Q: The target is a BrnT family toxin from Alphaproteobacteria, and this stretch may be one domain of it. Target sequence: MDFEWDETKRLKNIKKHALDFIDAVVLFSNPHLTGLAKTIDAEERQLATGMIEDVCVNAVFTMRGSTIRIISMRRARDAEKQRYQKIFSS
The binder is a nanobody of 118 residues, and both chains are numbered straight through from their first residue. Starting binder sequence: QVQLQESGGGLVQAGGSLRLSCAASGTVDSILITGWYRQAPGKERELVAGITRNGARFYADSVKSRFTISRDNAKNTVYLQMNSLKPEDTAVYYCAASISPGSEEVYWGQGTQVTVSS

Predicted structure:
Amino acid sequence: MDFEWDETKRLKNIKKHALDFIDAVVLFSNPHLTGLAKTIDAEERQLATGMIEDVCVNAVFTMRGSTIRIISMRRARDAEKQRYQKIFSS
Amino acid sequence: QVQLQESGGGLVQAGGSLRLSCAASGTVDSILITGWYRQAPGKERELVAGITRNGARFYADSVKSRFTISRDNAKNTVYLQMNSLKPEDTAVYYCAASISPGSEEVYWGQGTQVTVSS
């Protein structure tokens, strides 16, 4: 499984959210939920909710063939975190 | 306590290839992600490619399809195969090992120069 990103957006995401796209590989390597996001634009975007250490994180991504393109990352909101915990019984 | 030793840099003509190596020692079982970064003069250090403990790989847009990251677990060594090199790839390449997400504990190598002549 491979990942890609726009480096300018990665740097912006670090400044805005203190989350680095490189850590998305950790999120996808741990138990995670996918496909929770609804289409908001004409673009097929998906959400992944998972853990990076003790932090529950949402990543916005799209598929480019079999490659995951990371668009943004932020800490999960309380409702999103609770949905995650309910499914994985943490 | 992770130590990283890079090798494989040098001068190469455009269109050529180089293979960088990053040998890790110390508490290598603690490494979650090994990554290659590069920094050209006057530019910010950018993440080029990385590989996780479980073998997931990632690449920046600027190098995908030209660079391949791989790992030899028996040697605790991560490789960056760089093909179809361009003058724009000229930089000091750094190996970095993350043992926790974020930037809390990242270990860096000393860097190896890659120069691509036109």
């Amino acid at each position: 499984m491979d990942f890609e990103w726009d480096e300018t957006k990665r740097l912006k995401n670090i400044k805005k959210h203190a989350l680095d796209f490189i850590d998305a590989v950790v999120l996808f390597s741990n138990p995670h939920l996918t496909g929770l996001a609804k289409t908001i634009d004409a673009e097929e975007r998906q959400l992944a909710t998972g853990m990076i250490e003790d932090v529950c994180v949402n990543a916005v991504f799209t598929m480019r063939g079999s490659t995951i393109r990371i668009i943004s990352m932020r800490r999960a909101r309380d409702a999103e975190k609770q949905r995650y915990q309910k499914i994985f019984s943490s | 306590q992770v130590q990283l030793q890079e090798s494989g840099g040098g001068l190469v003509q455009a269109g050529g290839s180089l293979r960088l190596s990053c040998a890790a020692s110390g508490t290598v079982d603690s490494i979650l992600i090994t990554g290659w970064y590069r920094q050209a003069p006057g530019k910010e250090r950018e993440l080029v490619a990385g590989i996780t403990r479980n073998g997931a790989r990632f690449y920046a847009d600027s190098v995908k399809s030209r660079f391949t990251i791989s790992r030899d677990n028996a040697k605790n060594t991560v490789y960056l195969q760089m093909n179809s090199l361009k003058p724009e790839d000229t930089a000091v390449y750094y190996c970095a090992a993350s043992i926790s997400p974020g930037s809390e504990e990242v270990y860096w190598g000393q860097g190896t120069q890659v120069t691509v002549s036109s």
How does the starting design sit on the target?

A: That is unclear: the modelling does not settle on a placement for it, so no contact can be trusted yet. BrnT proteins are the toxin halves of bacterial toxin-antitoxin pairs. Every effect on binding discussed here comes from a computed interface score, not a laboratory test, and the structures are models too. Substitutions are tried in turn on the current lead, which at first is the starting design. Most fall in the binder's CDR2, around residues 52 to 59, or its CDR3, around 98 to 107.

Q: The first candidate carries F58E in CDR2 and S100R in CDR3. How is the predicted favourability of binding affected?

A: It goes down, so the starting design stays the lead. F58E swaps a large aromatic for an acid, and S100R swaps a small polar residue for a long basic one. Neither the old nor the new side chains have a reliable placement, so the contacts do not explain the drop, and the two effects cannot be separated.

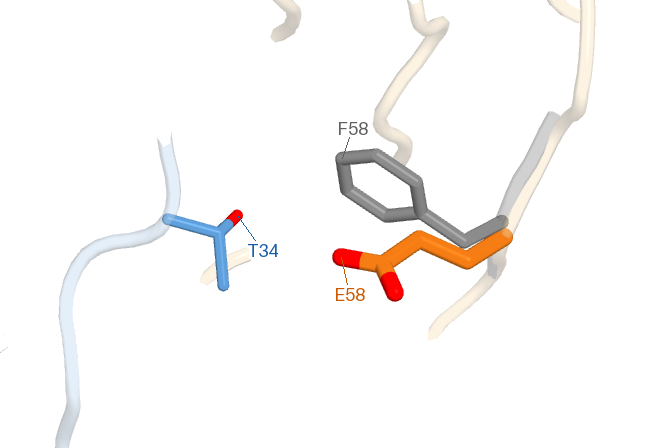
F58E near the target's T34, with the old side chain gray, the new one orange and target residues blue; the old binder is laid onto the new pose. Each close-up shows one of several predicted models, with close polar atoms joined by dashes; some don't hold up in repeat predictions, and the text doesn't count them.

Q: Does G102A, in the middle of CDR3, hurt the binder's predicted binding?

A: Yes, it is predicted to hurt, and the lead is unchanged. Alanine adds only a methyl group to the glycine and usually makes the backbone less flexible. With no dependable pose before or after, the contacts offer no reason for the loss.

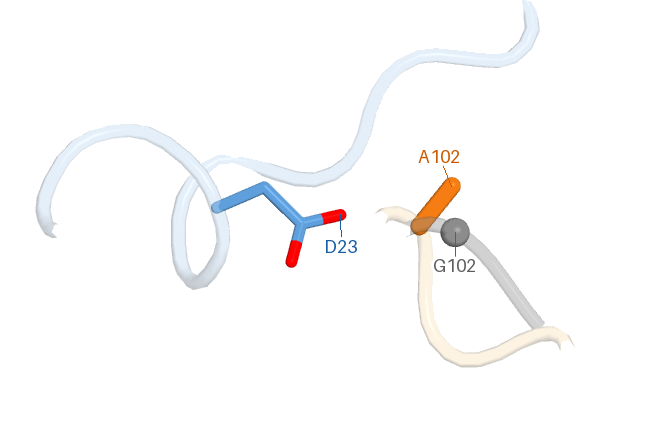
G102A in CDR3, shown with the target's D23.

Q: I need a binder at least as good as the current lead. Does the candidate with N54Q and Y59S, both in CDR2, clear that bar?

A: Yes, by prediction it matches the lead, though it does not replace it. N54Q lengthens a polar side chain slightly, while Y59S removes an aromatic ring. Neither residue has a trustworthy contact in either model, so the tie says little about what position 59 does once the binder is firmly placed.

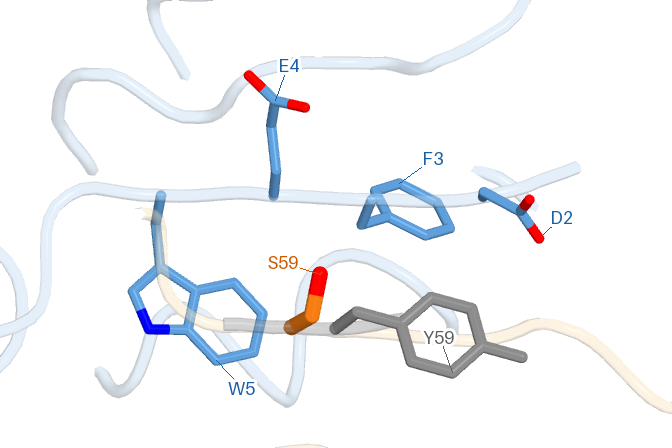
Y59S in CDR2, shown with the target's D2, F3, E4 and W5.

Q: The next candidate pairs F58Q in CDR2 with G102L in CDR3. What happens to the predicted favourability of binding?

A: It goes up by a large margin, and both substitutions carry forward into a new lead. The binder now has a confident modelled placement. Q58 lies against the target's F3, W5 and I22. L102 rests on I52 and V55, while its backbone hydrogen-bonds to D23. A greasy leucine plausibly suits the I52 and V55 surface, but the pair was tried together, so neither substitution can claim the gain.

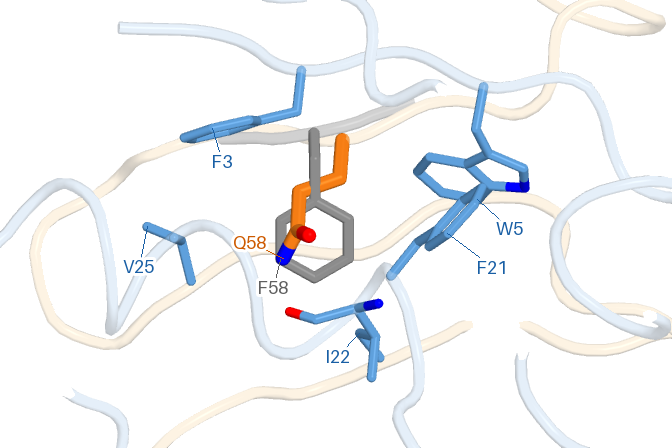
F58Q in CDR2, shown with the target's F3, W5, F21, I22 and V25.

Q: Does P101Q, next to L102 in CDR3, hurt the binder's predicted binding?

A: Yes, severely, and the current lead stands. In the lead, P101 sits against the target's D23, V26, I52 and E53. With Q101 the confident placement is gone. The likely reason is that a flexible polar side chain replaces a compact, largely nonpolar one at a partly greasy site.

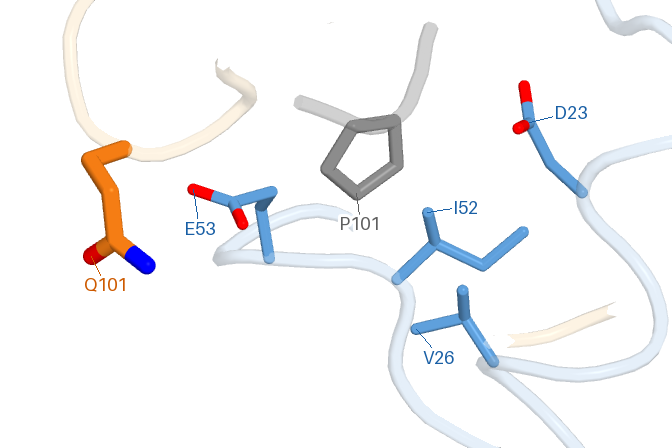
P101Q laid onto the earlier design's pose, with the target's D23, V26, I52 and E53.

Q: Does the A56D candidate, changed in CDR2, at least equal the current lead?

A: No, it is predicted to fall far short, and A56 stays. That alanine only grazes the target's M1, D2 and V25, yet the model loses its placement once aspartate is there. A new negative charge close to the target's acidic D2 would probably be repelled.

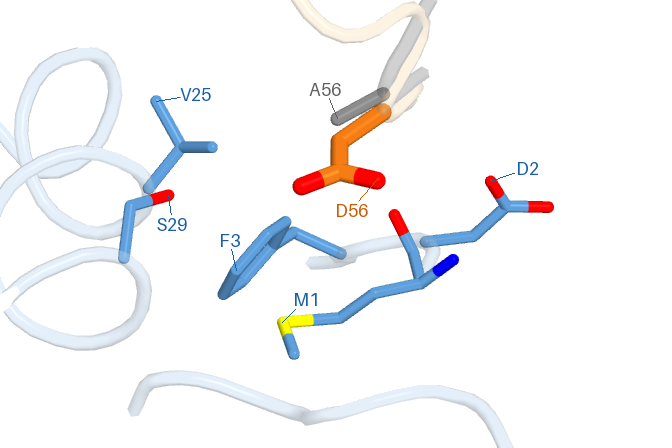
A56D laid onto the earlier design's pose, with the target's M1, D2, F3, V25 and S29.

Q: Another candidate combines R57T in CDR2 with S100R in CDR3. How does predicted binding respond?

A: It becomes much less favourable, so neither substitution is kept. In the lead, R57 forms a salt bridge with the target's D2, and its backbone hydrogen-bonds to D2 and F3. S100 has no lasting contact. The candidate has no reliable pose. Losing the positive charge opposite D2 may matter, but this pair cannot show which substitution does the damage.

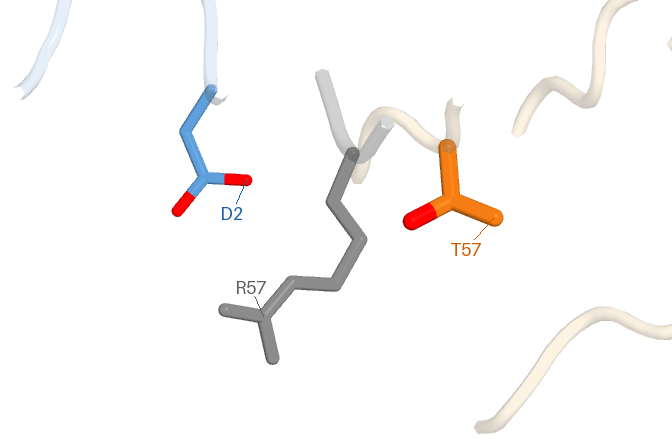
R57T in CDR2, shown with the target's D2.

Q: Does combining Y59S in CDR2 with P101S in CDR3 hurt predicted binding?

A: Yes, by a wide margin, and the lead is retained. Y59 pairs backbone to backbone with the target's F3 and W5, and S59 keeps no stable contact. P101 leaves its D23, V26, I52 and E53 site, and S101 touches W5 instead. R57 also loses its salt bridge and backbone hydrogen bond to D2, and A60 comes away from W5. Two small polar serines probably fill these places poorly, though their shares of the loss are unknown.

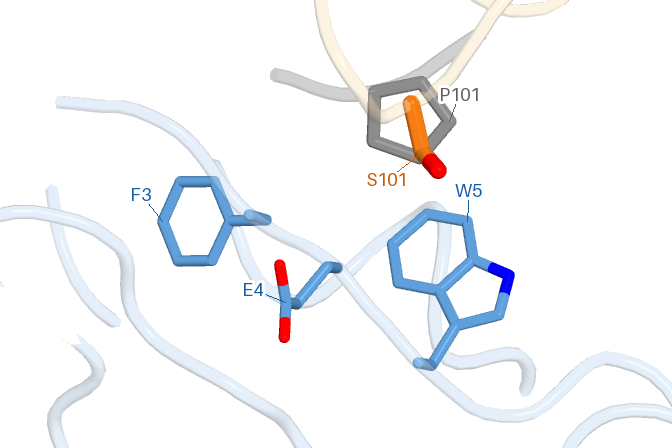
P101S, with the old binder laid onto the new pose, near the target's F3, E4 and W5.

Q: Would T52M in CDR2 together with L102R in CDR3 give a candidate at least as good as the current lead?

A: No, it is expected to be far weaker, and the lead keeps T52 and L102. T52 rests on the target's V25, and L102 covers I52 and V55. Neither replacement has a confident placement. A charged arginine is probably a poor substitute for leucine against those two greasy residues, but T52M may contribute too.

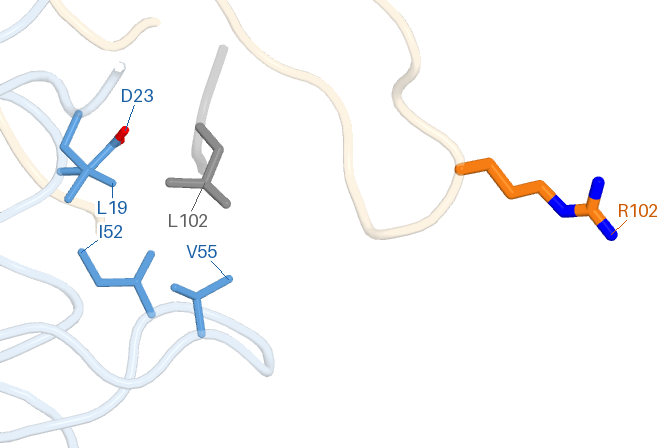
L102R laid onto the earlier design's pose, with the target's L19, D23, I52 and V55.

Q: What does R57L, on its own in CDR2, do to the predicted favourability of binding?

A: It lowers it greatly, so R57 remains. The arginine's salt bridge with the target's D2 and its backbone hydrogen bonds to D2 and F3 are all absent from any reliable model of the candidate. Leucine is large enough to make contact but has no charge to offer D2, which is the likely problem. Here the loss belongs to position 57 alone.

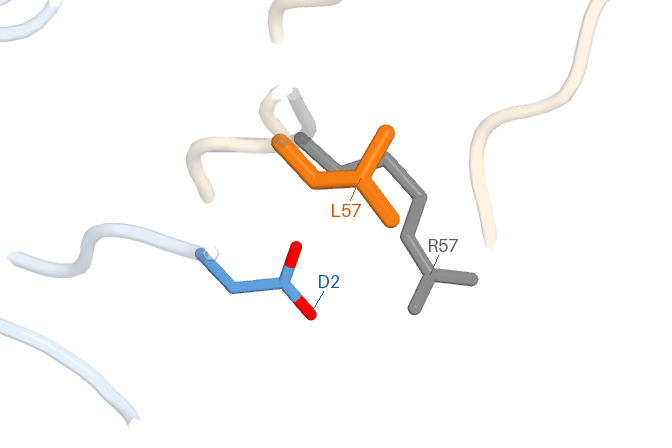
R57L laid onto the earlier design's pose, with the target's D2.

Q: Does the CDR3 pair P101K and S103K hurt predicted binding?

A: Yes, very strongly, and neither lysine is adopted. P101 gives up its place against the target's D23, V26, I52 and E53, while S103 had no steady contact to lose. Acidic neighbours might seem to invite lysine, yet the confident pose disappears. A long charged chain probably sits badly beside V26 and I52, though S103K could share the blame.

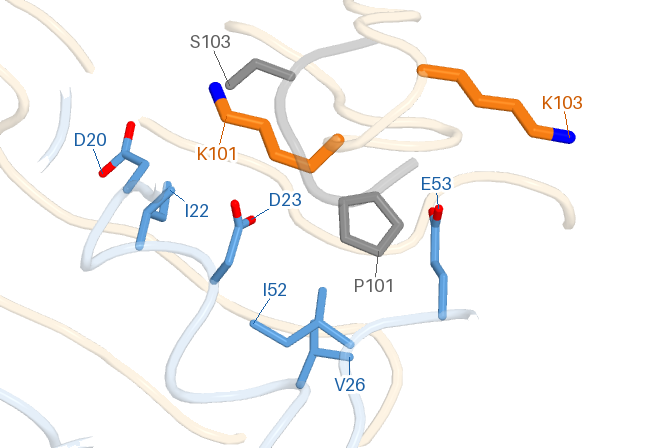
P101K and S103K in CDR3, with the target's D20, I22, D23, V26, I52 and E53.

Q: Does a candidate with Y59F in CDR2 and S98L in CDR3 clear the bar set by the current lead?

A: Yes, it is predicted to surpass it, and both substitutions join the lead. F59 keeps the backbone pairing with the target's F3 and W5, so the tyrosine's hydroxyl seems dispensable. S98 touched nothing steadily, whereas L98 lies against I22, a greasy match. There are small costs: P101 loses V26, and the binder's K64 comes near the like-charged R69. The gain belongs to the pair.

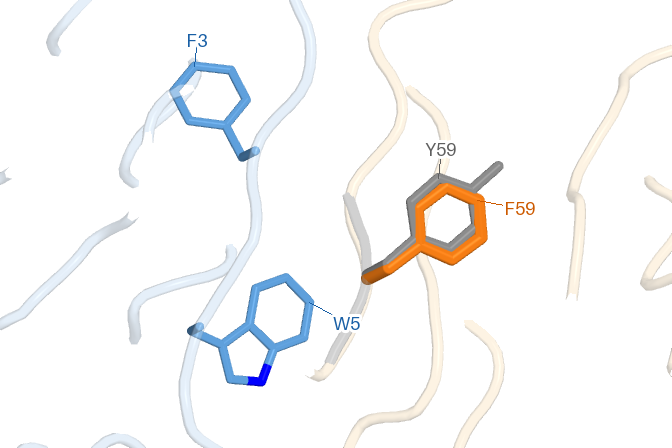
Y59F in CDR2, shown with the target's F3 and W5.

Q: Now T52L and R57W, both in CDR2. How is the predicted favourability of binding affected?

A: It drops steeply, and the lead is unchanged. T52 had rested on the target's V25, and R57 had held D2 and F3. Neither new side chain has a dependable placement. Tryptophan brings bulk but not the positive charge that faces D2, a plausible cause, while the effect of T52L stays hidden.

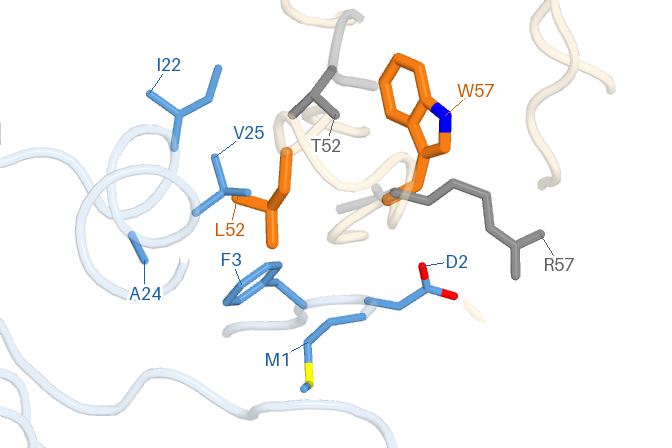
R57W and T52L laid onto the earlier design's pose, with the target's M1, D2, F3, I22, A24 and V25.

Q: S100R has appeared only alongside other substitutions. Does it hurt predicted binding when made alone on the current lead?

A: No, it helps, and R100 carries forward into a new lead. S100 made no steady contact, but R100 forms a salt bridge with the target's E53, an attraction of opposite charges that probably accounts for the gain. P101 also rests on D23 and V26 in this model.

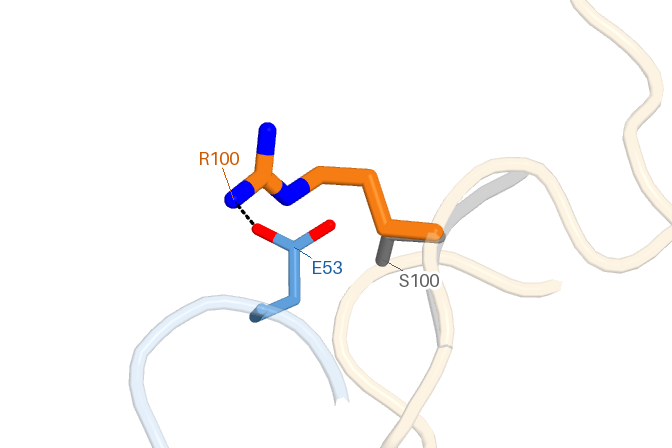
S100R in CDR3, shown with the target's E53.

Q: Does the candidate with L32F in CDR1 and P101T in CDR3 at least match the current lead?

A: No, it is predicted to fall well below it, so L32 and P101 stay. L32 only brushes the target's V26, while P101 has the broader contact with D23, V26, I52 and E53. No confident pose survives. Threonine is more polar than proline, which may weaken the greasy part of that contact, but L32F was changed as well.

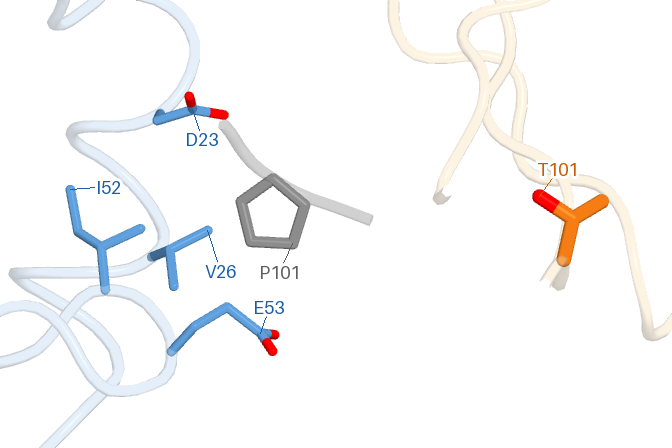
P101T laid onto the earlier design's pose, with the target's D23, V26, I52 and E53.

Q: And L102N with S103G, side by side in CDR3: what is the predicted effect on binding?

A: Binding becomes far less favourable, and both are left out. N102 keeps the backbone hydrogen bond to the target's D23 but loses the contact with I52, probably because its side chain is polar. S103 had barely met D23, and G103 holds nothing steadily. P101 also loses V26, and the binder's E46 comes close to the like-charged E7. Q58 gains a side-chain hydrogen bond to the backbone of I22, which does not make up the difference.

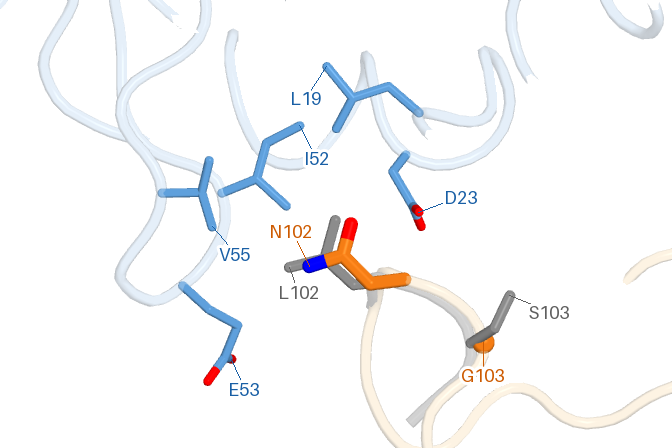
L102N and S103G in CDR3, with the target's L19, D23, I52, E53 and V55.

Q: Which design is the best overall, then?

A: It is the lead carrying F58Q, G102L, Y59F, S98L and S100R, predicted to be far better than the start. Whether it really binds is unknown. Final binder sequence: QVQLQESGGGLVQAGGSLRLSCAASGTVDSILITGWYRQAPGKERELVAGITRNGARQFADSVKSRFTISRDNAKNTVYLQMNSLKPEDTAVYYCAALIRPLSEEVYWGQGTQVTVSS

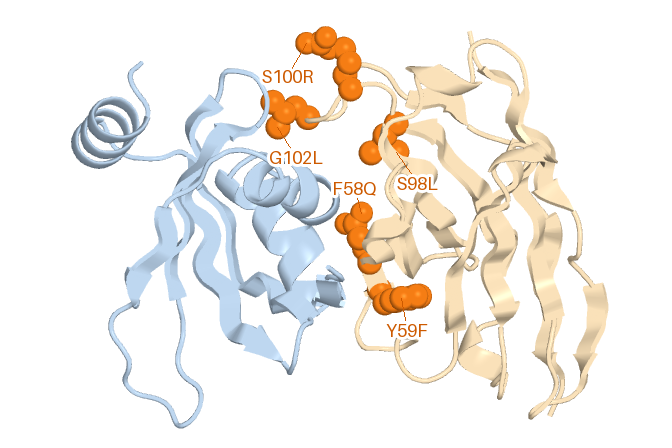
The whole final complex, with the target pale blue, the binder pale orange and the side chains that differ from the start as orange spheres.

Q: What does this target want from a binder?

A: The predictions favor a binder that combines greasy contacts with well-placed positive charge. In CDR3, position 101 wants proline: glutamine alone is costly, and serine, threonine and lysine fare badly in pairs. Position 102 favors leucine, over I52; arginine and asparagine do poorly there, though always with a partner change. Leucine at 98 suits I22, and arginine at 100 suits E53, the one gain seen from a single substitution.

In CDR2, position 57 wants arginine, facing D2. Leucine alone fails there, and threonine and tryptophan fail in pairs. Position 59 favors an aromatic residue that keeps the backbone pairing with F3 and W5, and glutamine works at 58, although its own share of the gain is untested. Position 56 is best left small and uncharged, since an acid there lies near D2. Threonine at 52 is the safe choice, but its replacements were never tested alone.

The framework helps too: in the final model, L47 covers W5, R10 and I22, while E44, D61 and K64 form salt bridges with K15, R69 and E4. What to avoid is acid beside the target's acids, and polar or charged side chains where proline 101 and leucine 102 meet its greasy surface.